# A nanobody against a TNase-like protein from Oscillatoriales

The target was a TNase-like domain-containing protein from the cyanobacterial order Oscillatoriales, and the sequence used may represent one domain of it. The binding site spanned several helices and neighbouring loops, mixing hydrophobic and charged side chains.

Target sequence: MKMKVAFITDGDTIGVICPSQFEGNKRLRLVGIDCPERKSVEGQIARDYTYSLCPPNQEIKVVLVTGDRHWGRLVGAVYIEEGIYVNELIVSAGWARAVPEFQIQTPQWERIVKAEEWAKRRKLGIWAEGANSRGSQYK

The binder was a nanobody (VHH) of 116 residues, numbered sequentially along the chain rather than by an antibody scheme.

Starting sequence: QVQLQESGGGLVQAGGSLRLSCAASGNISSIHYMGWYRQAPGKEREFVAGIFLRYTFYADSVKGRFTISRDNAKNTVYLQMNSLKPEDTAVYYCAAEDPLKGEDYWGQGTQVTVSS

Computed backbone of the complex, before any changes:
């Protein structure tokens, strides 16, 4: 389903304009991944990264997992040009964890796992450790 | 497909300063992280400083003395090293990460020697 990005709430939640049944903006949760809390330094970096991938007015393709149940939130996988899997890319950059509880609902789950393994091996983003852990600048 | 070229190393007295440069070329459109690492003889390579988007990160041992910056127009990252100590003596490597391809890139390294 094609949508447009309206705004970025945090690294794993964006506002979208859904063309079909609903007027106004809906919140879309990126399935199978979990970014740091928005108010943390890591969460702000994750949000800025998601913004760089999906800026406002960006056309996206969404594979919906669930509809609105409780809070008017959609849950899905987000793709941009050339089939780039945004959920995977945030994980591979080290700004989200894989969430195994959503394995069955998450398209291309093996790619999400491999992306997390690569980010951990390279100690990217949230995986930094020691003197570099959480980047001594994250505090 | 991405090439990193360091420059600016050399010999300097303790308390002195050096500025390292790392120029990136090739297919760099998905490169958001670049960083500096160093390796002293007989030791493991260690993180020094990094830049991701507009955010900078430093090892505790260099915080307050070293400053990382980026010139996006030149695709170049700099490491300004002030108040140098003999323990800063190492080969300094530039690195970049491409999360889209799952690849990392390294420069050849530049020697920094700090004499007392």
């Amino acid at each position: 389903m094609k949508m447009k990005v309206a705004f970025i709430t945090d690294g794993d939640t964006i506002g979208v304009i859904c063309p079909s049944q609903f007027e106004g903006n809906k919140r879309l949760r990126l399935v199978g991944i979990d970014c740091p809390e928005r108010k943390s330094v890591e969460g702000q970096i994750a949000r800025d990264y998601t913004y760089s991938l999906c800026p406002p007015n960006q056309e996206i393709k969404v594979v919906l997992v669930t509809g609105d149940r409780h809070w008017g939130r959609l849950v899905g996988a987000v793709y941009i040009e050339e089939g780039i899997y945004v959920n995977e890319l945030i994980v591979s950059a080290g700004w989200a964890r894989a969430v195994p509880e959503f394995q069955i609902q998450t398209p291309q789950w093996e790619r999400i796992v491999k992306a997390e393994e690569w980010a951990k091996r390279r100690k990217l983003g949230i995986w930094a450790e020691g003197a570099n852990s959480r980047g001594s600048q994250y505090k | 497909q991405v090439q990193l070229q360091e420059s600016g190393g050399g010999l300097v007295q303790a308390g002195g300063s050096l500025r390292l440069s790392c120029a990136a070329s090739g297919n760099i459109s998905s490169i958001h992280y670049m960083g500096w690492y160093r390796q002293a003889p007989g030791k493991e390579r260690e993180f020094v400083a990094g830049i991701f988007l507009r955010y900078t990160f430093y090892a505790d041992s260099v915080k307050g003395r070293f400053t990382i910056s980026r010139d996006n127009a030149k695709n170049t990252v700099y490491l300004q090293m002030n108040s140098l100590k003999p323990e800063d003596t190492a080969v300094y490597y530039c690195a970049a990460e491409d999360p889209l391809k799952g690849e990392d890139y390294w420069g050849q390294g530049t020697q920094v020697t700090v004499s007392s």

All structures here were modelled, and every effect on binding is an estimate that no experiment has checked.

At the start, the nanobody's CDR2 loop lay against the target helix carrying Ile45, Asp48 and Tyr49, with CDR1 also touching Tyr49. CDR3 stretched from the target's Ile84 and Leu89 across to Trp118 and Arg122. At each step, a script made one swap in the template, meaning the best design so far, and the variant was compared with that template.

## CDR2 and the helix carrying Ile45

The first step changed phenylalanine 57 to tyrosine, and the variant came out far behind in the prediction. The binder's Phe57 had rested against the target's Ile45, whereas the tyrosine variant could not be placed on the target reliably. Tyrosine adds only a hydroxyl, but burying one without a hydrogen-bond partner is costly. That may have been the difficulty here, though there were no dependable new contacts to confirm it.

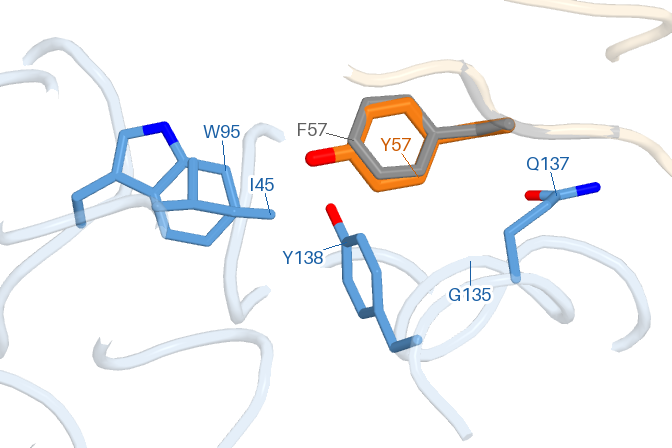
Phenylalanine 57 to tyrosine, overlaid on the template's pose, with the old side chain in gray, the new one in orange and the target's Ile45, Trp95, Gly135, Gln137 and Tyr138 in blue. These views use one predicted model apiece and draw its polar contacts as dashes; the description keeps to bonds found in a majority of the models.

Swapping threonine 56 to proline was predicted to be strongly deleterious. Thr56 had only grazed the target's Gln137, yet with proline the binding geometry became uncertain. So light a contact hardly explains the loss. Proline restricts the backbone and lacks an amide hydrogen, so it may have disturbed the shape or hydrogen bonding of CDR2.

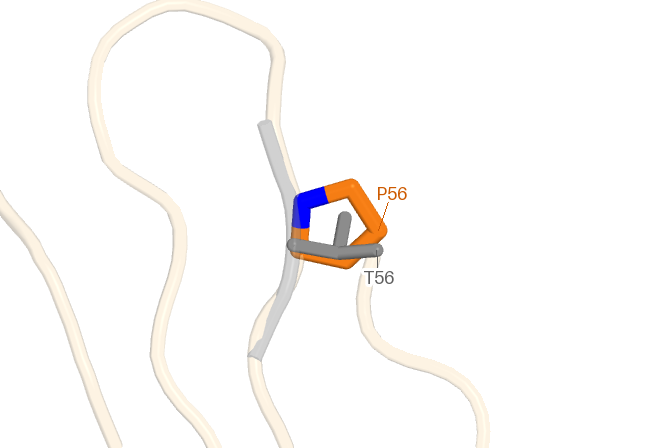
Threonine 56 to proline, overlaid on the template's pose, with no target residue near enough to be drawn.

With leucine 53 to phenylalanine, predicted affinity fell sharply. Leu53 had fitted against the target's Asp48 and Tyr49, and the variant found no convincing way to sit on the target. Both side chains are hydrophobic, which suggests a problem of shape: a broad, rigid ring cannot always occupy the space of a branched aliphatic group.

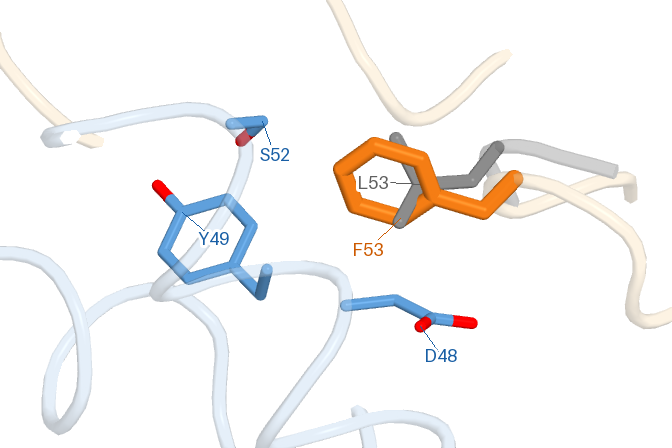
Leucine 53 to phenylalanine, shown with the target's Asp48, Tyr49 and Ser52.

Changing tyrosine 58 to asparagine was also predicted to be severely damaging. Tyr58 had made no consistent contact with the target, yet the variant's placement was unreliable. The contacts do not account for this, although the tyrosine might have supported the nanobody's own structure beside CDR2.

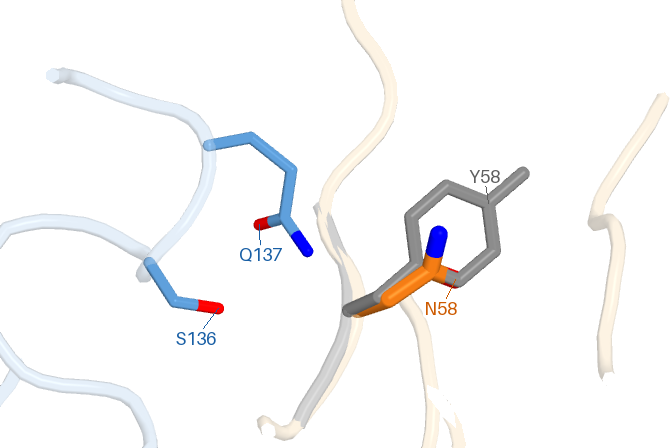
Tyrosine 58 to asparagine, overlaid on the template's pose, near the target's Ser136 and Gln137.

## CDR3, CDR1 and the surface from Leu89 to Trp118

When the swap was proline 99 to phenylalanine, the modelled interface deteriorated greatly. Pro99 had nestled against the target's Leu89, Ser92 and Ala93, with its backbone hydrogen-bonded to Ser92. The variant gave no trustworthy arrangement of the complex. Proline is compact and stiffens a loop, so phenylalanine probably added too much bulk, removed a useful constraint, or both. The starting design was still the template.

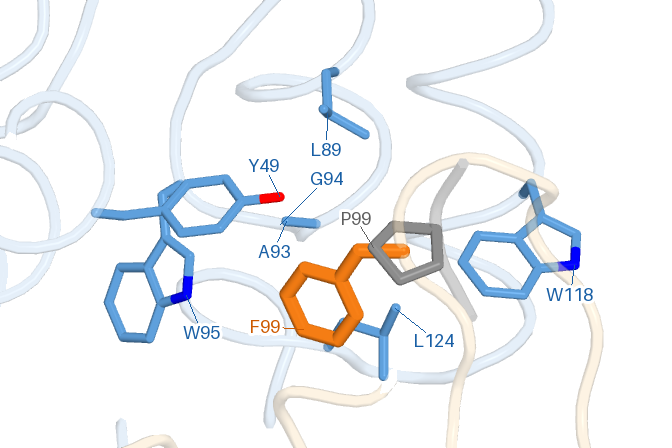
Proline 99 to phenylalanine, overlaid on the template's pose, among the target's Tyr49, Leu89, Ala93, Trp95, Trp118 and Leu124.

With glycine 102 to leucine, predicted affinity rose sharply. Gly102 had offered only a backbone hydrogen bond to the target's Trp118, whereas leucine laid a side chain against both Trp118 and Lys114. An indole ring and the hydrocarbon stem of a lysine both make good partners for an aliphatic group. The gain plausibly came from covering surface that glycine had left bare, and this variant became the template.

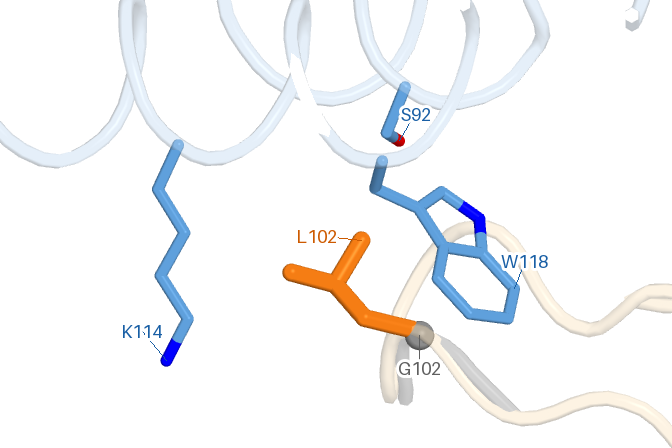
Glycine 102 to leucine, shown with the target's Ser92, Lys114 and Trp118.

The next step, tyrosine 33 to glutamine in CDR1, came out ahead in the prediction. Tyr33 had no persistent contact with the target, and glutamine only brushed the target's Ala93 and Leu124. The clearer change was next door, where the binder's His32 gained a hydrogen bond to the target's Tyr49 and a contact with Leu89. The benefit may therefore have been indirect, with the slimmer, more flexible side chain letting its neighbour settle. Gln33 joined Leu102 in the template.

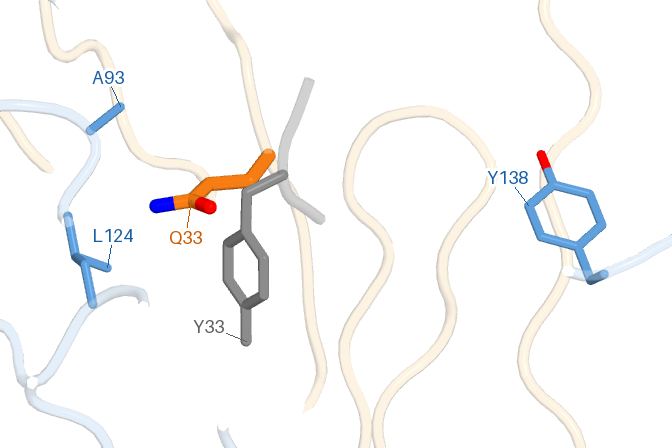
Tyrosine 33 to glutamine, shown with the target's Ala93, Leu124 and Tyr138.

## CDR2 and the target's C-terminal loop

Changing tyrosine 55 to glycine put the variant far behind in the prediction. In the template, Tyr55 bridged two parts of the target, touching Ile45 and Asp48 on the helix and Ser136 and Gln137 in the C-terminal loop. It also formed a hydrogen bond to Asp48. With glycine, the model could not settle on a credible complex. Removing the ring and hydroxyl together probably took away an anchor, and glycine may also have loosened the loop.

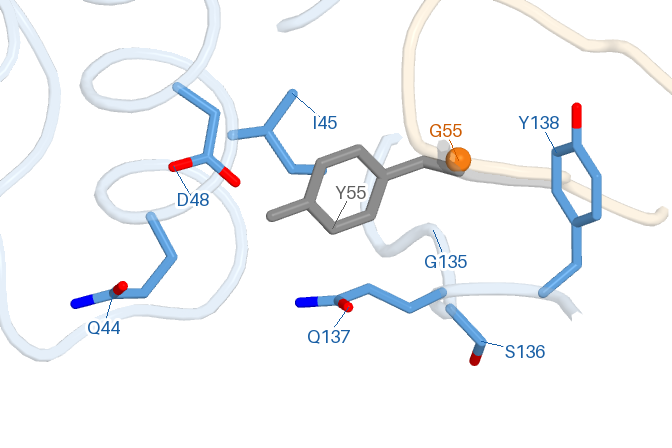
Tyrosine 55 to glycine, overlaid on the template's pose, with the target's Gln44, Ile45, Asp48 and Gly135 to Tyr138.

The swap of tyrosine 58 to phenylalanine was predicted to be deleterious. Tyr58 now skimmed the target's Asn132, and phenylalanine made a similarly faint contact with Ser133. Farther away, the binder's His32 lost its hydrogen bond to the target's Tyr49 and its packing with Tyr49 and Leu89. Both asparagine and phenylalanine had now fallen short here, suggesting that the whole phenol group mattered, although the local contacts did not reveal why. Tyr58 stayed.

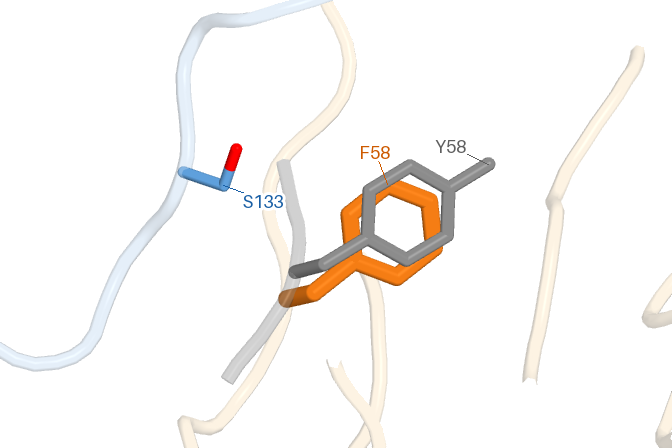
Tyrosine 58 to phenylalanine, shown with the target's Ser133.

## CDR3 beside Arg122

With glutamate 97 to phenylalanine, the modelled interface improved. Glu97 had formed a salt bridge with the target's Arg122 and lain against Arg122 and Leu124. Phenylalanine gave up the salt bridge, kept both packing partners and also reached Trp118. The contact between the binder's Leu102 and the target's Lys114, which came and went between models, showed up again.

A salt bridge near the surface can be worth less than it looks, because both charges must shed water to form it. An aromatic ring can lie against arginine's flat guanidinium group while covering nearby hydrophobic residues, which probably made it the better fit. The binder's Asp104 also remained to pair with Arg122. Phe97 was carried into the template.

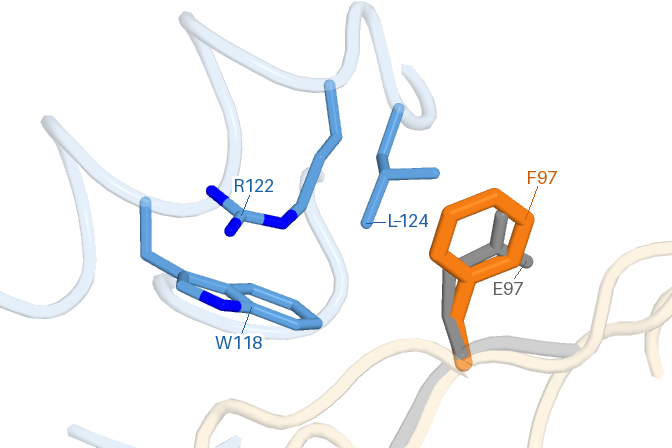
Glutamate 97 to phenylalanine, shown with the target's Trp118, Arg122 and Leu124.

## CDR2 around Asp48, Tyr49 and Trp95

Predicted affinity fell on changing leucine 53 to methionine. Methionine touched the same target residues, Asp48 and Tyr49, and the binder's Gln33 gained packing with Leu124. However, contacts with the target's C-terminal loop suffered: the framework residue Phe47 lost Asn132, and Tyr55 lost Ser136 and Gln137. The longer, unbranched side chain may have seated CDR2 a little differently.

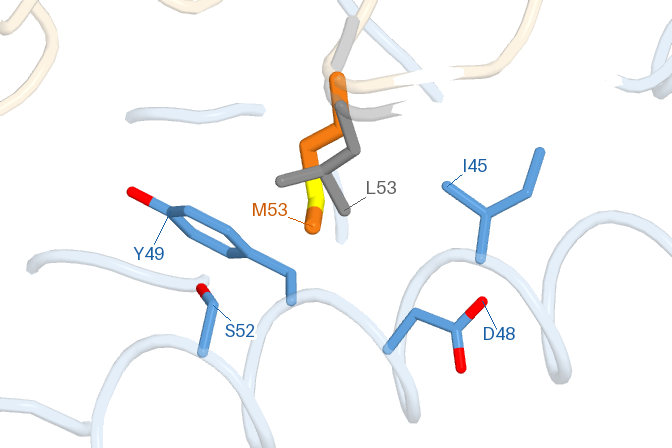
Leucine 53 to methionine, shown with the target's Ile45, Asp48, Tyr49 and Ser52.

The swap of leucine 53 to phenylalanine, repeated on the current template, came out behind in the prediction. This time the complex could be interpreted, and the ring kept the target's Tyr49 but lost Asp48. The binder's Gln33 gained a hydrogen bond to the backbone of the target's Ala93 and a contact with Leu124, while its Tyr37 bonded to the backbone of Arg122.

Against those gains, the binder's Phe47, Tyr55 and Phe57 parted from the target's Asn132, Ser136 and Ser133, respectively. As with methionine, a hydrophobic side chain of another shape seemed to loosen the hold on the C-terminal loop. Leu53 was retained.

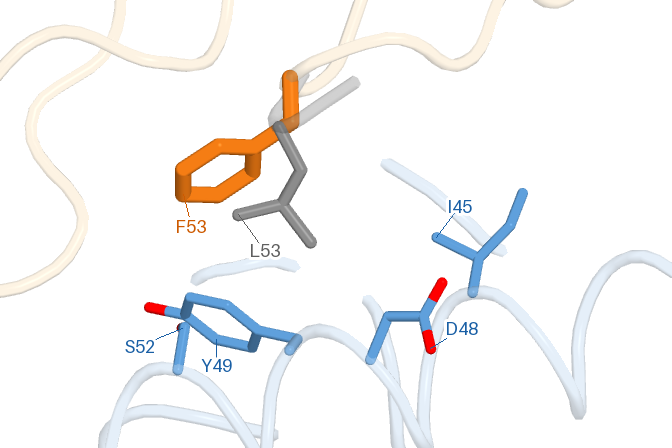
Leucine 53 to phenylalanine in the updated template, shown with the target's Ile45, Asp48, Tyr49 and Ser52.

Changing phenylalanine 52 to tryptophan was predicted to be highly damaging. The binder's Phe52 had sat among the target's Ile45, Tyr49 and Trp95. Tryptophan kept Ile45 and Tyr49 but traded Trp95 for Asp48, and the nanobody shifted on the target.

The binder's Leu53 lost both Asp48 and Tyr49, its Phe47 moved from the target's Asn132 to Lys123 and Ala128, and its Tyr37 gained a hydrogen bond to the backbone of Arg122. The larger ring system apparently did not fit the space that phenylalanine had filled.

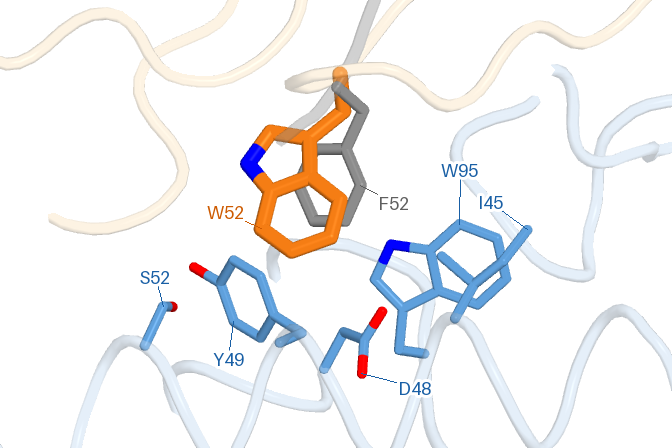
Phenylalanine 52 to tryptophan, shown with the target's Ile45, Asp48, Tyr49, Ser52 and Trp95.

The step from arginine 54 to lysine was predicted to be neutral. Arg54 had made a salt bridge with the target's Asp48, hydrogen-bonded to and leaned on Gln137, and shared a backbone-to-backbone hydrogen bond with Tyr138. Lysine kept the Gln137 packing and the backbone bond but neither side-chain polar interaction, and the binder's Leu100 lost touch with the target's Leu89. These losses cost little, suggesting that the salt bridge was dispensable, at least with another long, positive side chain in place. The template kept Arg54.

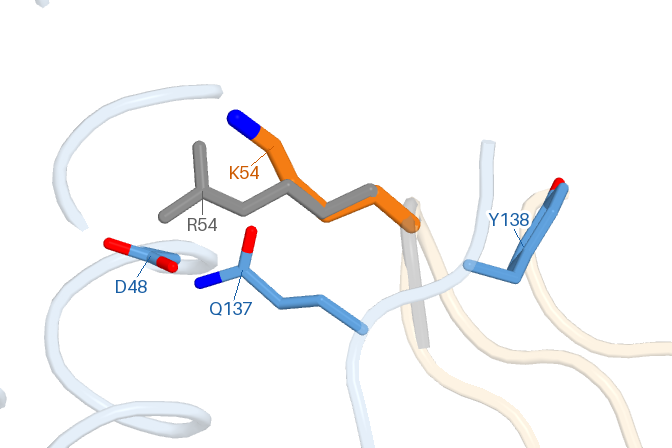
Arginine 54 to lysine, shown with the target's Asp48, Gln137 and Tyr138.

On changing phenylalanine 52 to tyrosine, the modelled interface deteriorated markedly. Tyrosine still met the target's Ile45 and Tyr49 but lost Trp95, and the nanobody again moved. The binder's Leu53 came away from Asp48 and Tyr49, and its Phe47 exchanged the target's Asn132 for Lys123. New contacts from the binder's His32 to Ala93 and from its Tyr37 to the backbone of Arg122 did not compensate. Tyrosine and tryptophan both add size and a polar group, so the likely lesson is that this pocket was snug and hydrophobic. Phe52 remained.

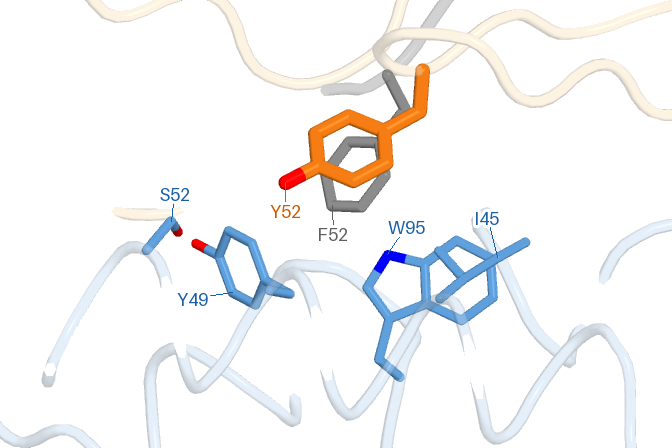
Phenylalanine 52 to tyrosine, shown with the target's Ile45, Tyr49, Ser52 and Trp95.

## The whole interface

The best design carried three swaps: tyrosine 33 to glutamine, glutamate 97 to phenylalanine and glycine 102 to leucine. It came out far ahead of the starting nanobody in the prediction, and its interface was modelled with confidence.

Final sequence: QVQLQESGGGLVQAGGSLRLSCAASGNISSIHQMGWYRQAPGKEREFVAGIFLRYTFYADSVKGRFTISRDNAKNTVYLQMNSLKPEDTAVYYCAAFDPLKLEDYWGQGTQVTVSS

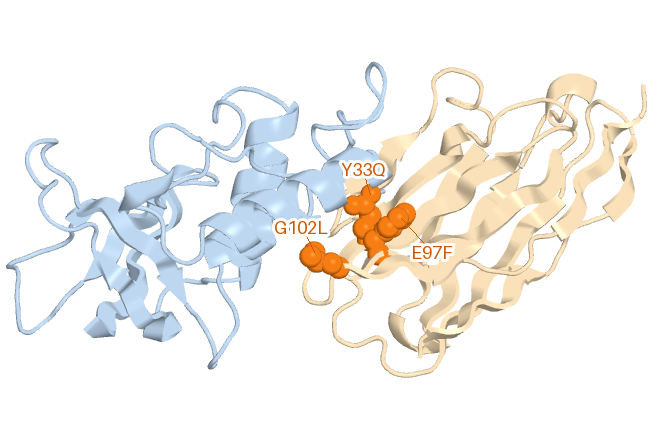
The whole final complex, with the target in pale blue, the binder in pale orange and the side chains that differ from the start as orange spheres.

Around the target's Ile45, Asp48, Tyr49 and Trp95, the predictions favored a closely fitted CDR2. That meant plain phenyl rings at binder positions 52 and 57, a branched leucine at 53, and a tyrosine at 55 that could hydrogen-bond to Asp48. Arginine or lysine served at 54. Thr56, whose backbone bonded to the target's Ser136 in the final model, and Tyr58 were both best left in place.

Around the target's Lys114, Trp118, Arg122 and Leu124, the predictions favored more hydrophobic cover, with an aromatic ring at binder position 97 and an aliphatic side chain at 102. The binder's Asp104 supplied a counter-charge for Arg122, and its Leu100 covered Ile84 and Leu89, though neither was varied. Compact proline suited position 99, and glutamine at 33 appeared to help His32 engage the target's Tyr49 and Leu89.

The changes to avoid, according to the predictions, were extra bulk or polarity at binder positions 52 and 57, a different shape at 53, loss of the side chain at 55, proline at 56, removal of the phenol at 58 and a large ring at 99.